Researcher: The target is TsaE, a bacterial protein involved in threonylcarbamoyladenosine modification of tRNA.

Its sequence: MAEPAGLILPDAAATERFGRQCAMALLATRPEGLIVYLEGELGAGKTTLVRGLLAGLGHTGRVPSPTYTLVEPYALADRVIQHVDLYRLRDPRELEEIGLVEALSGGVIGLIEWPGQGAGYLPEADLVLRLELAAQGPGRVVSWEARSAAGQALCRLFGPQAEGSQGGQPVTTGR

The starting minibinder, 81 residues long: MDDLDDADLSRAERGELFNMVDELMRIAERNEGEEAAREVRRKFSPRQMRRMARFIRHNPIFARQRRELLRLLREALREAR

Computed backbone of the complex, before any changes:
């Protein structure tokens, strides 16, 4: 019954470091393109994780959630990363109007917050990352589900196999 | 600009334009000033540059990069003739 499926992230710095671990995994595996769904409640640390990932690829500026524009592109490490936040999406046809599927193709890394809001208008995920508030204290638990060979290659580099203490400790998820 | 509004573009045309603007953004990330403009002229024809400019102007995805990308395209077009 116990399935180790995640890491404890004791604070926001740990969430940011997990994001940098994801960046290192992207640099090591170099997928042709990758779609990541980021799931979790408000305040669970989705944008903090993205900030760490973008920093790991060389970004030095602010990383605000793109709630107004829905999408914010970044050019980093000779890749384009599209940071998508669908929290305020009201009409999924907005995604067709801006060409989101097209923007997420062609070797692009897509990081999609609130993917449920765009159901039916998004590419399939290669990897799902779930952030949940810890039962006690300010921490989070991150868990993941690979949905493609590219996603599997990435997530093999997470958790106890990671170099040093960049990640959190393994947890047993109750699902 | 001679090209149609981006609202009239087919899916395939939008895909091409996103790919082209992705490359433009990578050029801007790797290069500065005149070097960036020179690399843009090497990679794109004047027609492609004008198509990208119209697309960037009208597509909200590029809202935060719009000013910088359009400036780069204007610089590249100015010397391409």

Where does the binder sit?

Modeller: Across the target's strand residues Val71 to Ala75 and Val80, the loop at Asp78, and a largely helical, acidic stretch from Glu96 to Ala103. Every structure and outcome here is computed, not measured.

Researcher: Each swap goes into the best binder so far, the parent sequence. True or false: aspartate 6 to isoleucine weakens binding.

Modeller: True, it is predicted to weaken. Asp6, in a binder loop, has no steady target contact, yet the variant cannot be placed reliably. The contacts don't explain why, and Asp6 stays.

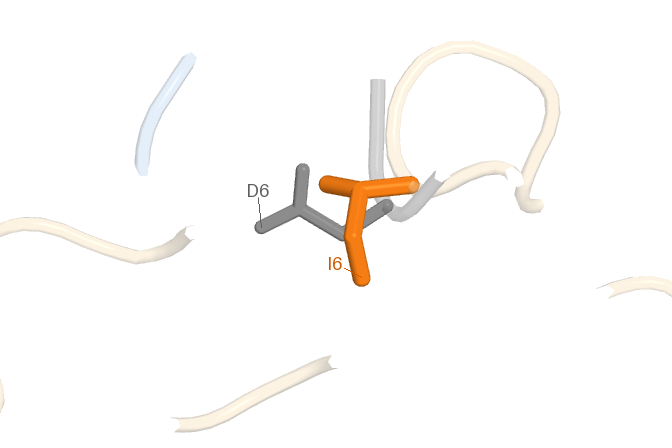
Aspartate 6 to isoleucine, overlaid on the parent's pose, with the old side chain gray and the new orange; target residues, blue in close-ups, are too distant to appear. Dashes in these pictures mark polar contacts in a single prediction; the text follows the consensus of the predictions, so the two can differ.

Researcher: Does arginine 26 to isoleucine improve, impair or maintain binding?

Modeller: It likely improves it, as modelled. On the binder's first helix, Arg26 rests against target Asp78, while Ile26 also reaches Arg79 and Val80. A branched hydrophobic side chain may fit that surface more snugly. Ile26 joins the parent sequence.

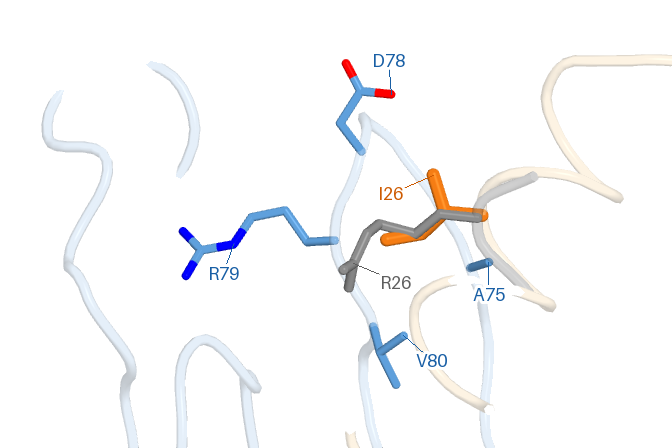
Arginine 26 to isoleucine, with target Ala75, Asp78, Arg79 and Val80.

Researcher: What's the outcome of phenylalanine 18 to asparagine?

Modeller: A large predicted reduction in binding. Phe18, on the first helix, lies over target Gly99, Glu102 and Ala103. With asparagine, no dependable pose emerges, probably because a small polar amide cannot replace the ring's broad packing surface. Phe18 stays.

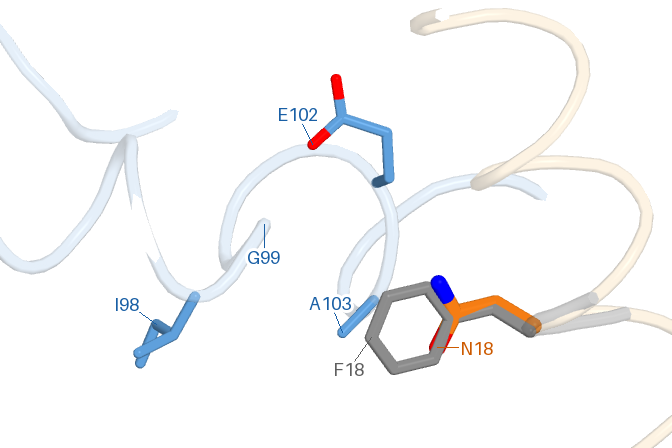
Phenylalanine 18 to asparagine, with target Ile98, Gly99, Glu102 and Ala103.

Researcher: Would arginine 11 to tyrosine be a step backward?

Modeller: Yes, predicted binding worsens sharply. Arg11, on the first helix, forms a salt bridge with target Glu102. Neutral tyrosine cannot supply that charge pair, which may be why the variant's placement becomes uncertain. Arg11 stays.

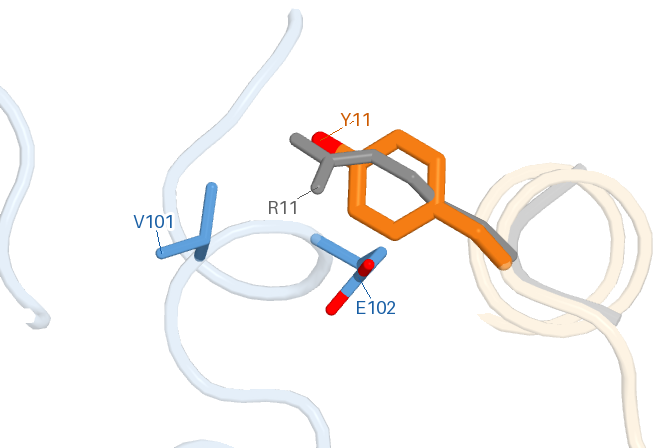
Arginine 11 to tyrosine, overlaid on the parent's pose, with target Val101 and Glu102.

Researcher: True or false: arginine 64 to histidine makes a weaker binder.

Modeller: False, it is predicted to be stronger. On the fourth helix, Arg64 has a salt bridge to target Glu72. His64 still lies against that glutamate and hydrogen-bonds to it instead. A shorter, less flexible partner may suit this spot, and His64 is carried forward.

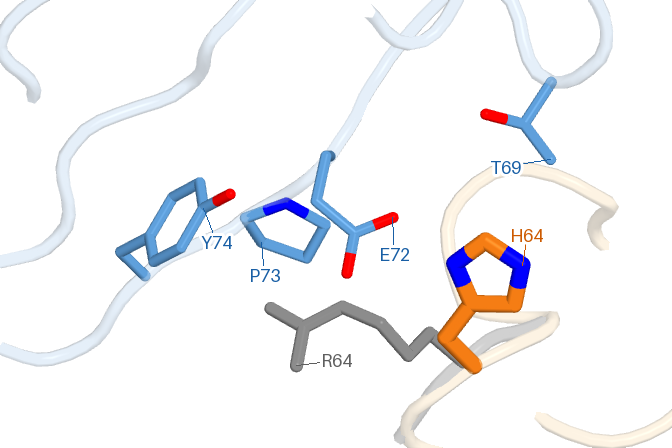
Arginine 64 to histidine, with target Thr69, Glu72, Pro73 and Tyr74.

Researcher: Estimate the effect of aspartate 22 to serine.

Modeller: It is expected to impair binding. Asp22, on the first helix, touches target Val80, whereas Ser22 meets Pro73 and hydrogen-bonds to Gln82 in a shifted pose. Binder Arg14 trades packing against target Gly99 and Glu102 for Glu97, and binder Phe18 trades Gly99 for Val71 and Ile98. The cost may lie in that rearrangement. The swap is set aside.

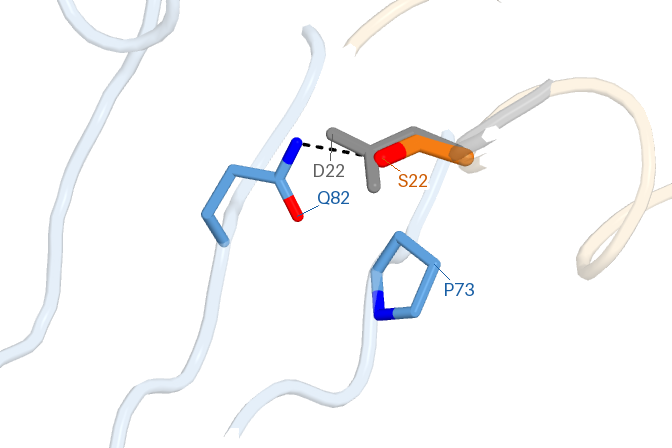
Aspartate 22 to serine, with the parent overlaid on the new pose beside target Pro73 and Gln82.

Researcher: What does phenylalanine 18 to asparagine do now that His64 is present?

Modeller: It greatly reduces predicted binding again. Without the ring over target Gly99, Glu102 and Ala103, the binder has no convincing placement, so His64 apparently cannot compensate. Phe18 remains.

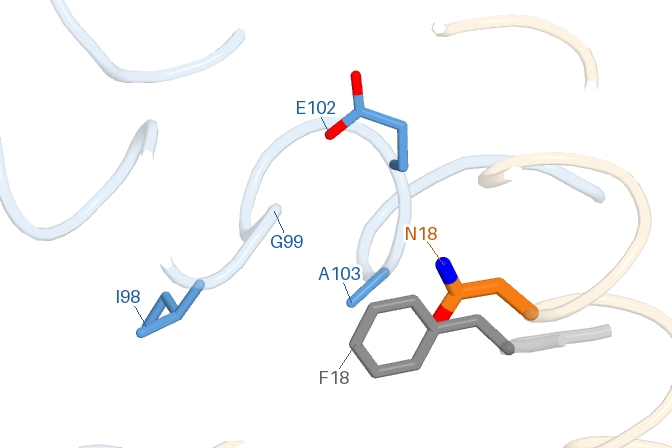
Phenylalanine 18 to asparagine, beside target Ile98, Gly99, Glu102 and Ala103.

Researcher: Would glutamate 29 to serine be a step backward?

Modeller: No, a predicted step forward. Both side chains touch target Ala75 from the first helix, but Glu29 also puts a negative charge near target Asp78. Serine plausibly relieves that repulsion while preserving the contact. Ser29 is kept.

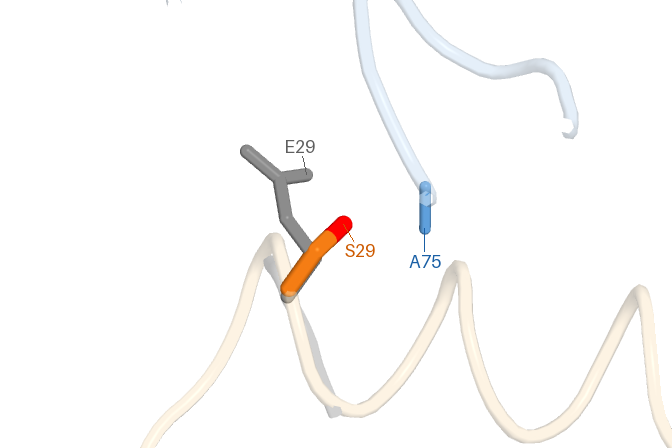
Glutamate 29 to serine, with target Ala75.

Researcher: Take four swaps together: aspartate 6 to glutamate, aspartate 22 to tyrosine, arginine 30 to histidine and proline 60 to leucine. True or false: binding weakens.

Modeller: True, it is computed to be far weaker, with no reliable pose. In the parent sequence, Asp22 touches target Val80, Arg30 on the first helix forms a salt bridge with target Asp78, and loop residue Pro60 meets target Ile98. Asp6 has no steady partner. Added bulk, a lost charge pair or a looser loop could each matter, but none is isolated. All four are dropped.

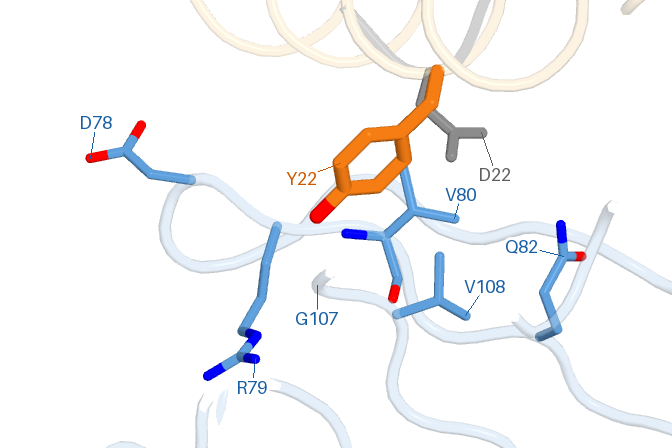
Aspartate 22 to tyrosine, overlaid on the parent's pose, with target residues including Asp78, Val80, Gln82 and Val108.

Researcher: Does phenylalanine 18 to tryptophan improve, impair or maintain binding?

Modeller: It is predicted to impair it severely. The fit against target Gly99, Glu102 and Ala103 gives way to an uncertain placement. Since both a larger aromatic and a smaller polar residue fare badly, this patch seems to select for size and shape as well as hydrophobicity. Phe18 stays.

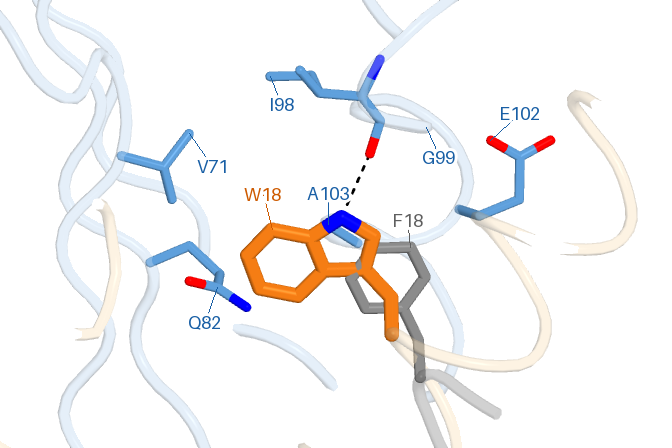
Phenylalanine 18 to tryptophan, with target residues including Ile98, Gly99, Glu102 and Ala103.

Researcher: What's the outcome of isoleucine 61 to asparagine?

Modeller: A large reduction in modelled binding. From a binder loop, Ile61 nestles against target Val71, Pro73 and Ile98, while Asn61 keeps only Val71. Binder Asn59 and Pro60 also lose target Ile98, and binder Met25 loses Val80. A polar amide appears ill suited to this hydrophobic cluster, and Ile61 is retained.

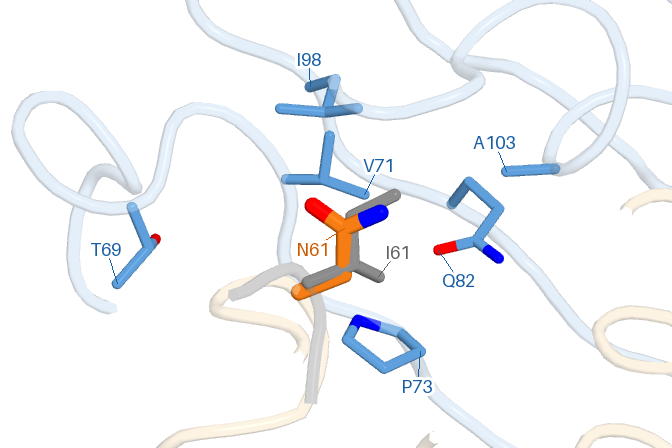
Isoleucine 61 to asparagine, with target residues including Val71, Pro73 and Ile98.

Researcher: Would phenylalanine 62 to tyrosine set the binder back?

Modeller: No, the prediction moves it forward. In that same loop, Phe62 has no consistent contact, but Tyr62 leans on target Pro73. Aromatic rings often pair well with proline, which may explain the gain. Binder Met25 also exchanges target Val80 for Ala75. Tyr62 enters the parent sequence.

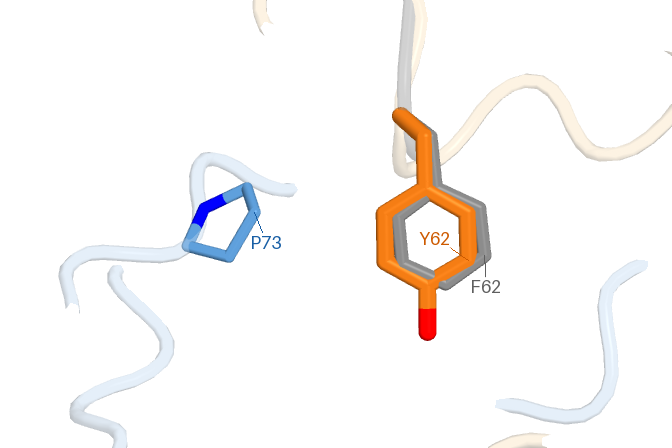
Phenylalanine 62 to tyrosine, with target Pro73.

Researcher: True or false: arginine 14 to glycine weakens binding.

Modeller: True, as modelled. From the first helix, Arg14 hydrogen-bonds to the target's Glu96 backbone, lies along Gly99 and Glu102, and forms a salt bridge with Glu102. Glycine keeps none of this and may also loosen the helix. Arg14 stays.

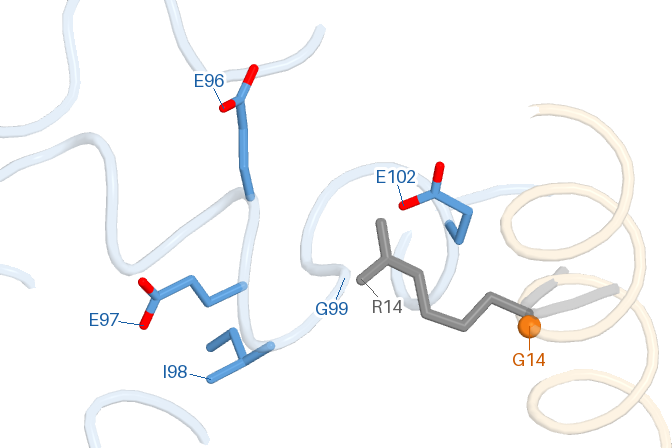
Arginine 14 to glycine, with target Glu96 through Gly99 and Glu102.

Researcher: Estimate the combined effect of glycine 15 to alanine, aspartate 22 to serine, glutamate 23 to isoleucine and asparagine 59 to serine.

Modeller: Binding is expected to improve. On the first helix, Ala15 sits against target Glu102, which Gly15 only grazes. Ser22 keeps target Val80 this time, and position 23 has no steady contact before or after. In the loop, Ser59 gives up Asn59's hydrogen bond to the target's Ile98 backbone, and elsewhere binder Ile26 loses target Val80. A steadier helix or less negative charge near an acidic target could outweigh those losses, but no single swap can be credited. All four are kept.

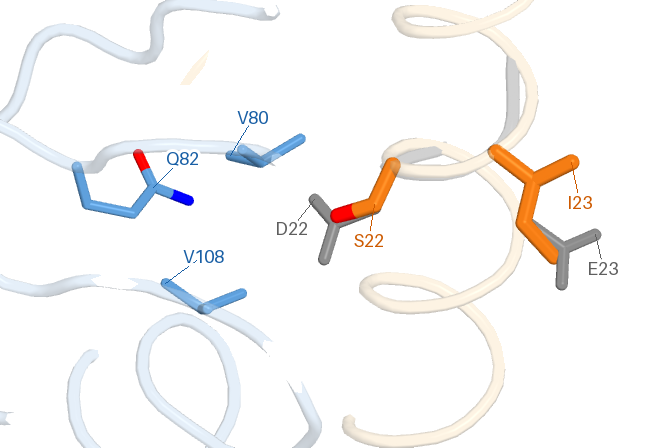
Aspartate 22 to serine and glutamate 23 to isoleucine, with target Val80, Gln82 and Val108.

Researcher: What's the outcome of serine 22 to threonine?

Modeller: No meaningful shift in predicted binding. Both touch target Val80, and the extra methyl group seems to add little. Ser22 stays.

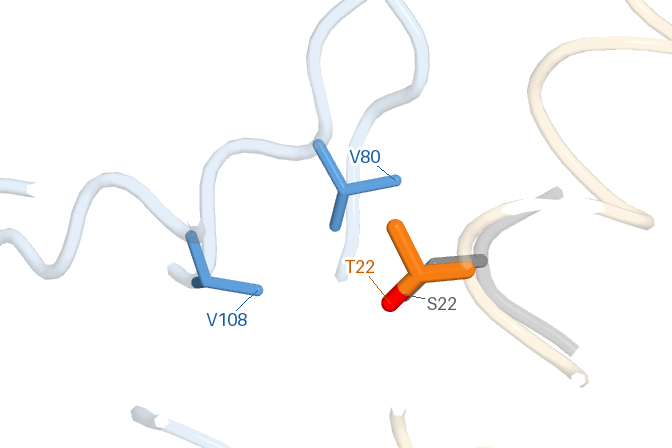
Serine 22 to threonine, with target Val80 and Val108.

Researcher: Would histidine 64 to phenylalanine be a step backward?

Modeller: Yes, computed binding worsens greatly. Phenylalanine cannot make histidine's hydrogen bond to target Glu72, and it meets target Tyr68 in a shifted pose. Binder Arg14 loses its bond to the target's Glu96 backbone and its packing against Glu102. Binder Phe18 leaves target Gly99 and gains Val71 and Leu100, while binder Ser22 picks up Pro73. Arginine and histidine both engage Glu72, suggesting that a polar partner there helps position the binder. His64 stays.

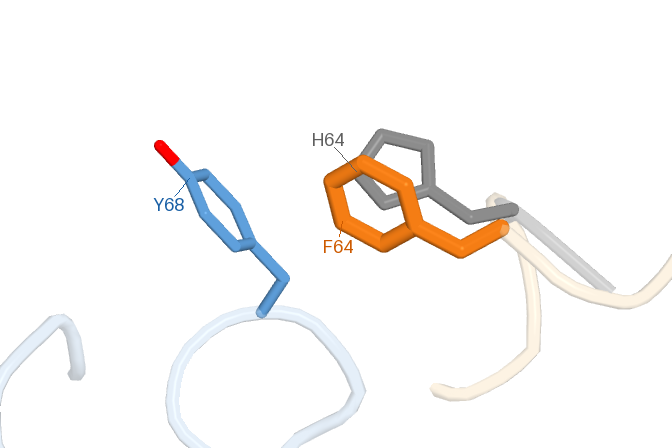
Histidine 64 to phenylalanine, with the parent overlaid on the new pose beside target Tyr68.

Researcher: Which design is best overall?

Modeller: The one carrying Ala15, Ser22, Ile23, Ile26, Ser29, Ser59, Tyr62 and His64. It is predicted to bind far better than the start, with a confidently modelled interface.

Its sequence: MDDLDDADLSRAERAELFNMVSILMIIASRNEGEEAAREVRRKFSPRQMRRMARFIRHSPIYAHQRRELLRLLREALREAR

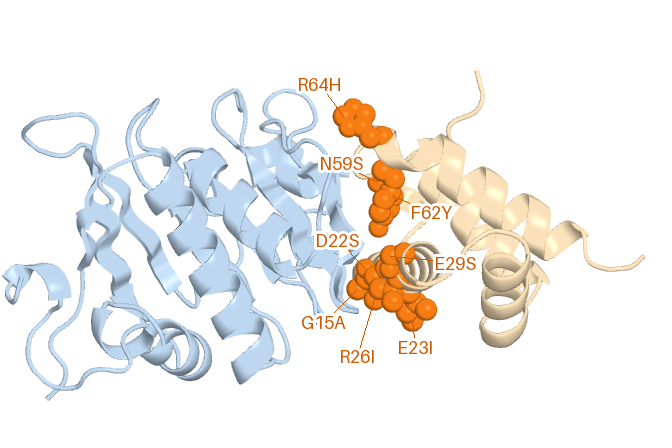
The final complex, with the target pale blue, the binder pale orange and side chains that differ from the start as orange spheres.

Researcher: So what does this target want from a binder?

Modeller: The predictions favor two hydrophobic anchors: Phe18 over target Gly99, Glu102 and Ala103, and Ile61 against target Val71, Pro73 and Ile98. Tyr62 adds packing at target Pro73, as Ile26 does at target Asp78 and Arg79.

Around these, they favor partners for the target's acids: Arg11 and Arg14 toward Glu96 and Glu102, and a hydrogen-bonding histidine at 64 for Glu72. Binder Arg30 pairs with Asp78, though its contribution is never isolated. Small neutral side chains suit binder positions 15, 22 and 29 in the final design, although serine at 22 fares worse as a lone swap in an earlier parent sequence.

The predictions disfavor asparagine at either anchor, tryptophan at 18, loss of the arginines at 11 or 14, a nonpolar ring at 64, and a negative charge at 29 beside the target's Asp78.